The target is a DUF4258 domain-containing protein.

Target sequence: MPRLTKHSITRLEQRCGVSKKNAPTVAKRAFKRGITHAETHGNLHRFLDTLYLSQKKGTNMRIYGNAVYVFKEDVLITVINIPKNLMEDVKELKKMKGIS

Starting nanobody, numbered sequentially along the chain: QVQLVESGGGLVQAGGSLRLSCAASRSLSDFFAIGWYRQAPGKQRELVADINILGYINYADSVKGRFTIARDNAKNTAYLQMNSLKPEDTAVYYCNALDLKDLARDLWGQGTQVTVSS

Every structure and every effect on binding described here comes from computation, not from experiment.

Claim: the nanobody's N52->T variant and the starting design bind the target about equally. True or false?

Prediction: True, about equally. N52, in CDR2, only grazes target F47 and P83, and threonine does the same, while binder Y56 picks up a contact with F47. One small polar side chain seems as good as another beside these nonpolar rings. The starting design remains the incumbent, the best so far.

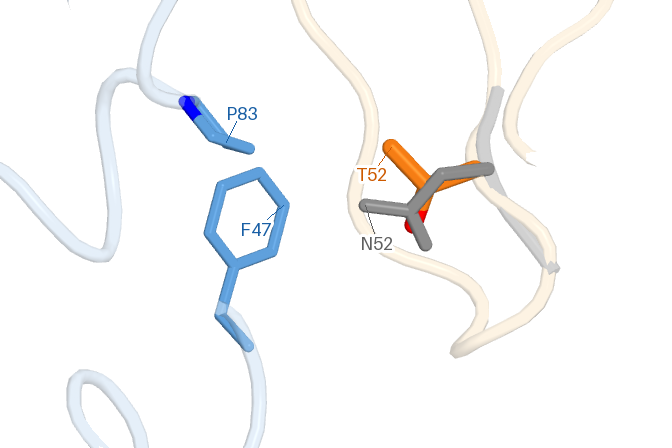
N52->T beside target F47 and P83, with the old side chain in gray, the new one in orange and target residues in blue. Each close-up shows one of several predicted models, with close polar atoms joined by dashes; the discussion ignores those that don't recur across predictions.

Is binding to the target enhanced by the F32->Y variant?

Prediction: No, greatly diminished. F32, in CDR1, rests against a largely nonpolar helical patch formed by target F47, T50 and L51. The variant cannot be placed reliably on the target, so its contacts are unknown. The added hydroxyl may lack room or a hydrogen-bond partner in this setting.

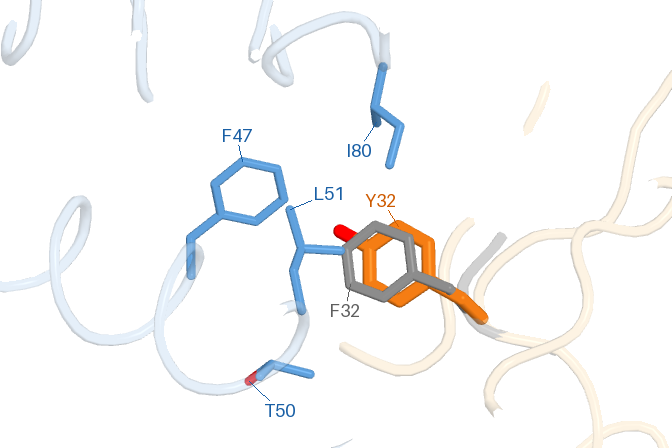
F32->Y with target F47, T50, L51 and I80.

Does the F32->V/N58->R/L98->K variant lose or gain affinity relative to the incumbent?

Prediction: It loses affinity. In the incumbent, F32 covers the helical patch, N58 in CDR2 lies against target P83, and L98 in CDR3 meets target I80. The variant yields no dependable model. Shrinking a hydrophobic side chain and bringing positive charges to a target rich in lysine and arginine could both hurt, but their effects cannot be separated.

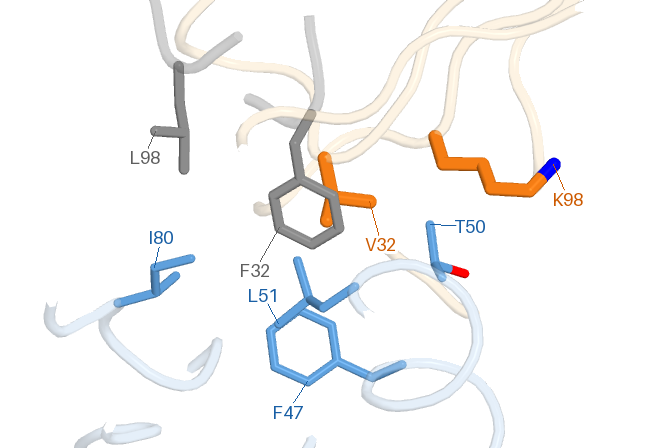
F32->V and L98->K with target F47, T50, L51 and I80.

Is the effect of Y56->L on affinity positive, negative, or null?

Prediction: Negative. The ring of Y56, in CDR2, lies across target P83, N85 and L86. With leucine, the arrangement of the complex becomes uncertain. Hydrophobicity alone does not appear to suffice here, perhaps because a flat aromatic ring suits the proline and reaches farther toward its neighbors.

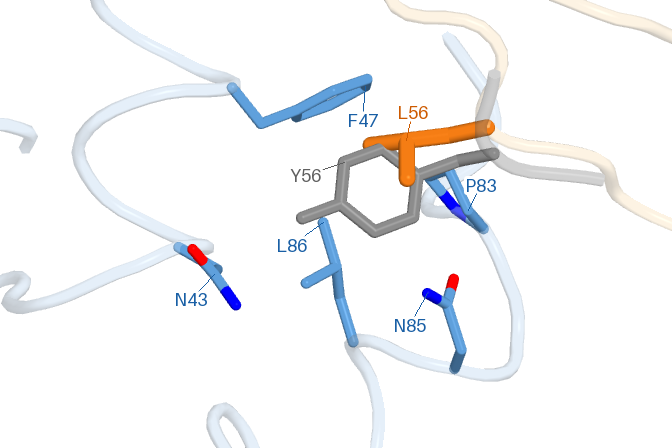
Y56->L with target N43, F47, P83, N85 and L86.

Claim: the Y56->H/L100->Q/D106->T variant and the incumbent bind the target about equally. True or false?

Prediction: False; the variant binds worse. Besides replacing the tyrosine, it changes CDR3 twice. In the incumbent, L100 touches target S54 and makes backbone hydrogen bonds with S54 and Q55, while D106 forms salt bridges with target R11 and R15. No trustworthy complex emerges for the variant. Threonine cannot supply the negative charge, though any of these mutations could contribute to the loss.

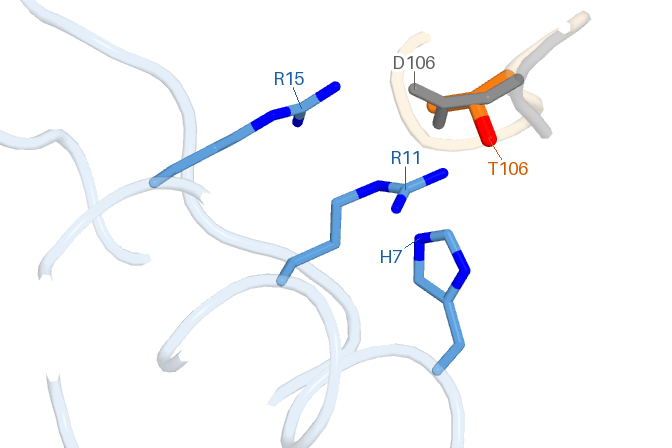
D106->T, laid onto the earlier design's pose, with target H7, R11 and R15.

Is binding enhanced by the F32->I/L98->Y/D102->F variant?

Prediction: No, sharply diminished. The incumbent has F32 on the helical patch, L98 against target I80, and D102, in CDR3, just brushing target Q55. The variant's position on the target is unresolved. Losing the ring at 32 or crowding CDR3 with aromatics might be responsible, but no mutation can be singled out.

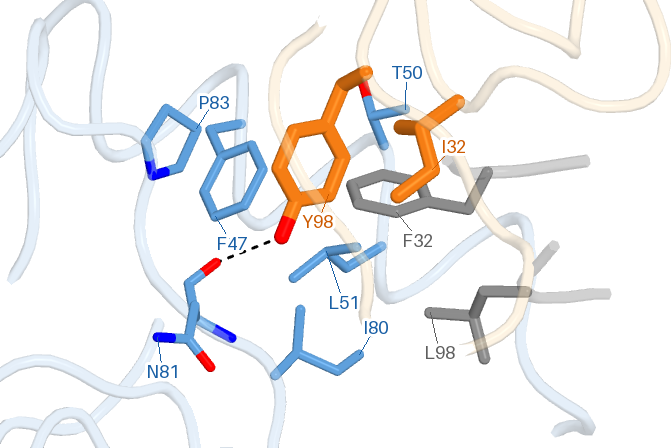
F32->I and L98->Y with target F47, T50, L51, I80, N81 and P83.

Does the F32->Y/N52->M/I57->Q variant lose or gain affinity relative to the incumbent?

Prediction: It gains affinity, by a large margin. M52 settles against target F47 and P83, which asparagine only skimmed. Y32 trades target F47 and T50 for I80 while keeping L51, and binder I53 now covers F47, T50 and L51. I57 had been at the fringe of target P83 and K84, and Q57 makes no lasting contact. In the framework, Y37 lets go of target R15, and Q44 of target E13.

F32->Y alone was strongly unfavorable, so its effect evidently depends on its companions. A plausible reading is that the long, nonpolar methionine supports a rearranged hydrophobic interface with room for tyrosine. This variant becomes the incumbent, and all three mutations carry forward.

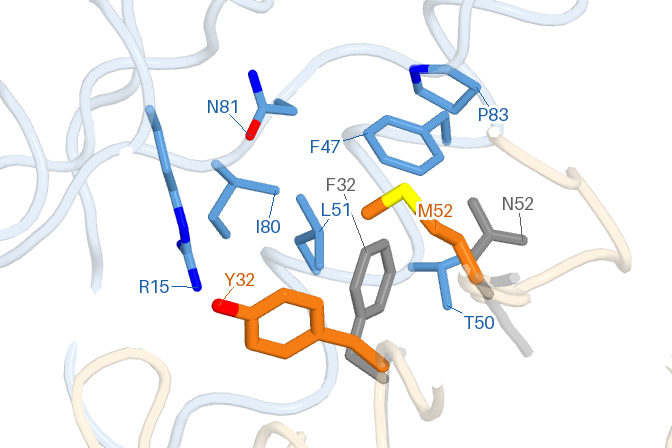
F32->Y and N52->M with target R15, F47, T50, L51, I80, N81 and P83.

Is the effect of Q57->I on affinity positive, negative, or null?

Prediction: Null. Neither glutamine nor the restored isoleucine holds a steady contact with the target. This suggests that the preceding gain comes from the changes at binder positions 32 and 52. The incumbent keeps Q57.

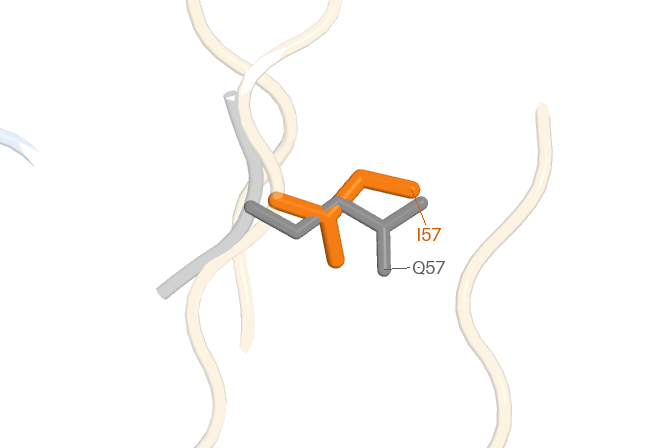
Q57->I, with no target residue close enough to be drawn.

Claim: the L100->R/L103->V/A104->P variant and the incumbent bind the target about equally. True or false?

Prediction: False; the variant binds far worse. These CDR3 residues all engage the target in the incumbent: L100 at S54 and Q55, L103 against Q55, V70 and I80, and A104 through a backbone hydrogen bond to H7. The variant has no reliable placement. Arginine adds charge, valine shortens a hydrophobic contact, and proline constrains the backbone and removes its NH, so there are several possible causes.

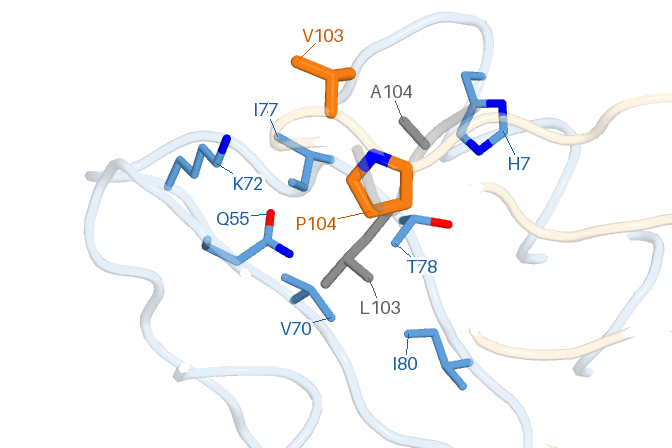
L103->V and A104->P, laid onto the earlier design's pose, with target H7, Q55, V70, I77, T78 and I80.

Is binding enhanced by the I53->F/N58->F/L98->E variant?

Prediction: No, greatly diminished. F53 meets target F47, T50 and L51, as isoleucine did. F58 touches target N81 but gives up the hydrogen bond from N58 to the backbone of target K84. E98 forms salt bridges with target R11 and R15, where leucine only grazed R15. Elsewhere, binder Y37 hydrogen-bonds to target R15, binder Q57 makes a backbone hydrogen bond with target K84, and binder L54 leaves target R46.

The contacts do not readily explain so large a drop. Crowding or partly buried charge may play a part, and new salt bridges clearly do not guarantee a better prediction.

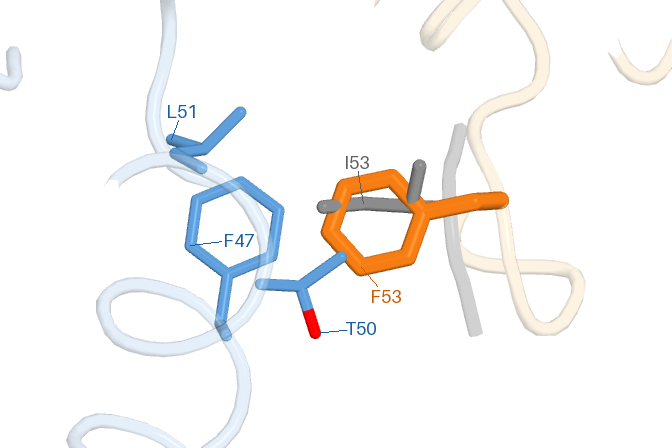
I53->F with target F47, T50 and L51.

Does the Y32->R variant lose or gain affinity relative to the incumbent?

Prediction: It loses a great deal of affinity. Y32 lies against target L51 and I80, and with arginine the complex cannot be modelled with confidence. A positive charge is probably a poor match for these hydrophobic side chains, especially with target R15 nearby.

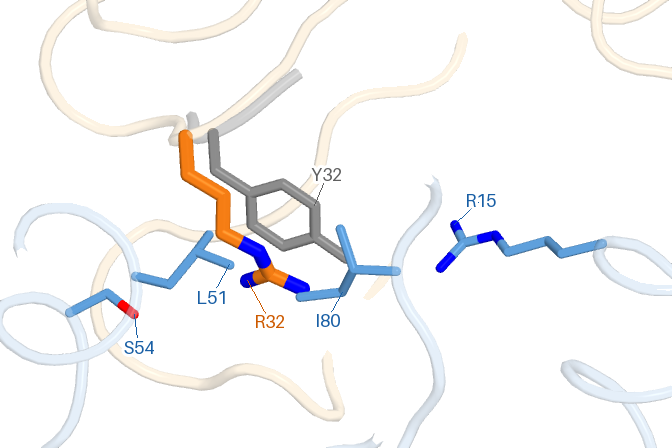
Y32->R with target R15, L51, S54 and I80.

Is the effect of L100->K on affinity positive, negative, or null?

Prediction: Strongly negative. K100 keeps the backbone hydrogen bond to target Q55 but loses both the hydrogen bond and the packing that leucine had with target S54. Binder Y32 leaves target I80 and instead hydrogen-bonds to S54 and the backbone of T50 and L51. Binder A104 also loses its packing against target H7. Lysine seems to disturb the fit beyond its own position, and the new polar contacts do not compensate.

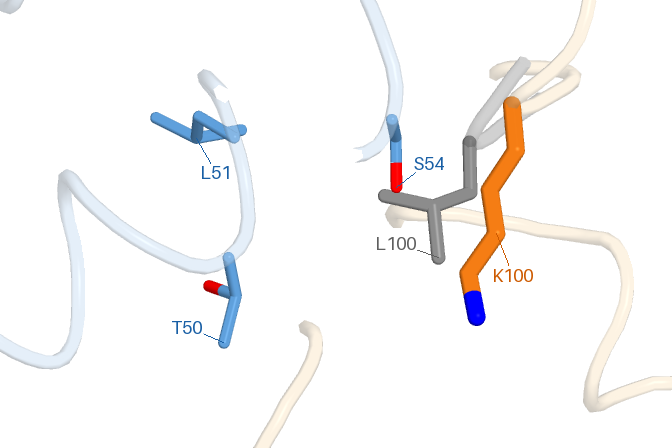
L100->K with target T50, L51 and S54.

Claim: the Y32->L variant and the incumbent bind the target about equally. True or false?

Prediction: True, about equally. Leucine reaches target L51 and I80, just as tyrosine does. Taken with the arginine result, this implies that position 32 now needs nonpolar bulk, while the ring and hydroxyl are dispensable. The incumbent retains Y32.

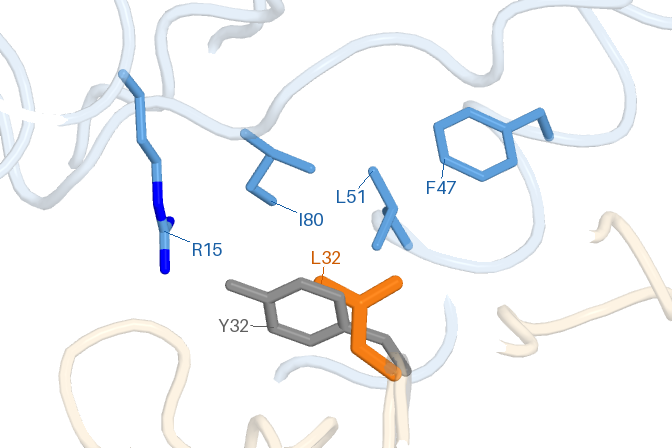
Y32->L with target R15, F47, L51 and I80.

Is binding enhanced by the D106->E variant?

Prediction: Yes, enhanced. In the incumbent, D106 in CDR3 forms a salt bridge with target R11, and glutamate keeps that partner. The extra methylene may let the carboxylate approach at a better distance or angle, although the contacts alone do not show why it helps. E106 carries forward in the new incumbent.

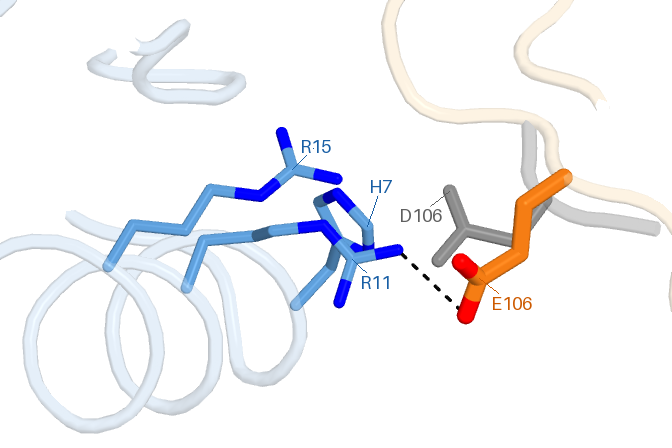
D106->E with target H7, R11 and R15.

Does the I53->S/N58->T/L103->P variant lose or gain affinity relative to the incumbent?

Prediction: It loses affinity heavily. In the incumbent, I53 covers target F47, T50 and L51, N58 hydrogen-bonds to the backbone of target K84, and L103 nestles against target Q55, V70 and I80. The variant finds no convincing placement. Serine and proline probably strip away hydrophobic contact, and threonine may be too short for the hydrogen bond, but the individual costs are unknown.

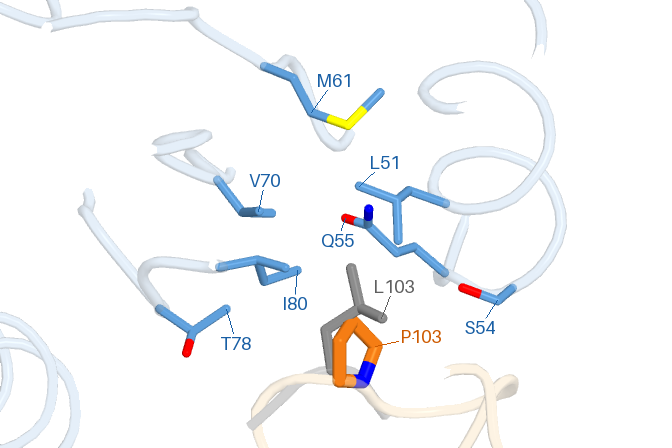
L103->P with target L51, S54, Q55, M61, V70, T78 and I80.

Is the effect of Y32->R/L54->V/L100->I on affinity positive, negative, or null?

Prediction: Strongly negative. In this incumbent, Y32 hydrogen-bonds to target R15 as well as touching L51 and I80. Binder L54 leans on target R46, and L100 contacts target L51 while its backbone bonds to Q55. The variant's contacts cannot be established. Y32->R was already very unfavorable alone and may account for the loss, so little can be said about the valine or isoleucine.

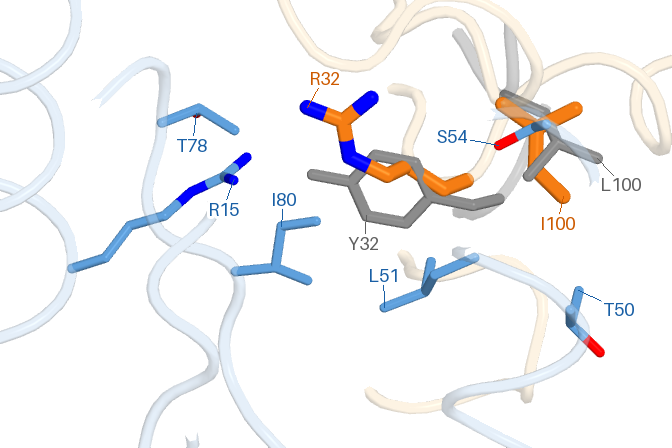
Y32->R and L100->I with target R15, T50, L51, S54, T78 and I80.

Claim: the Y59->F variant and the incumbent bind the target about equally. True or false?

Prediction: True, about equally. Binder residue 59, in CDR2, hydrogen-bonds to target K84 through its backbone, and phenylalanine preserves that bond. The hydroxyl appears to add little, and Y59 stays.

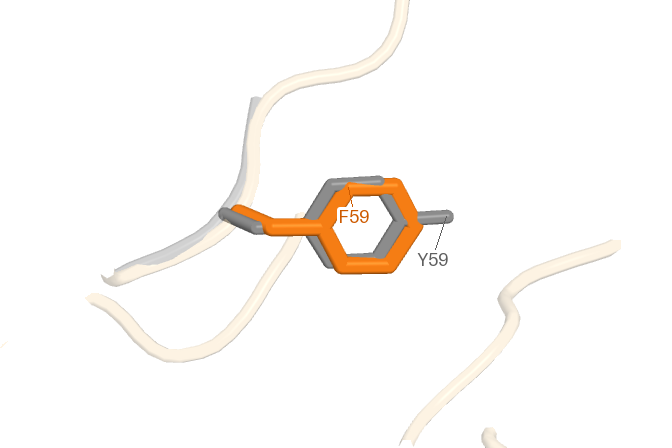
Y59->F, with no target residue close enough to be drawn.

The best design overall is F32->Y/N52->M/I57->Q/D106->E, with a confidently modelled interface and far better predicted binding than the start.

Its sequence: QVQLVESGGGLVQAGGSLRLSCAASRSLSDFYAIGWYRQAPGKQRELVADIMILGYQNYADSVKGRFTIARDNAKNTAYLQMNSLKPEDTAVYYCNALDLKDLARELWGQGTQVTVSS

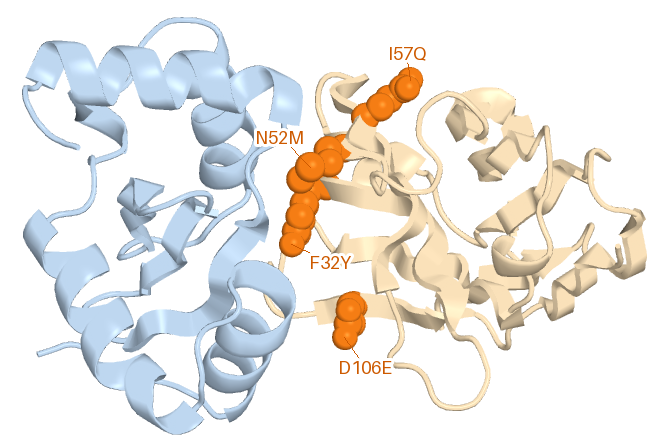
The whole final complex, with the target in pale blue, the binder in pale orange and the side chains that differ from the start as orange spheres.

Against this target, the predictions favor hydrophobic coverage of F47, L51, V70, I80 and P83. On the binder, that means tyrosine or leucine at 32 together with methionine at 52, and tyrosine at 56 over target P83, N85 and L86. Leucine is preferred to lysine at 100. I53 and L103 also look worth keeping, although neither is changed alone.

Around this core, the models favor an acid at binder position 106 for target R11, with glutamate ahead of aspartate. They retain CDR3 backbone hydrogen bonds to target H7 and Q55, while binder N58, Y59 and D61 hold target K84 through hydrogen bonds and a salt bridge. Positions 57 and 59 tolerate the swaps tried.

The predictions argue against positive charge at 32 or 100, leucine at 56, and tyrosine at 32 in the otherwise unchanged starting nanobody. With less certainty, they also discourage proline at 103 or 104, and adding polar contacts at the expense of the hydrophobic fit.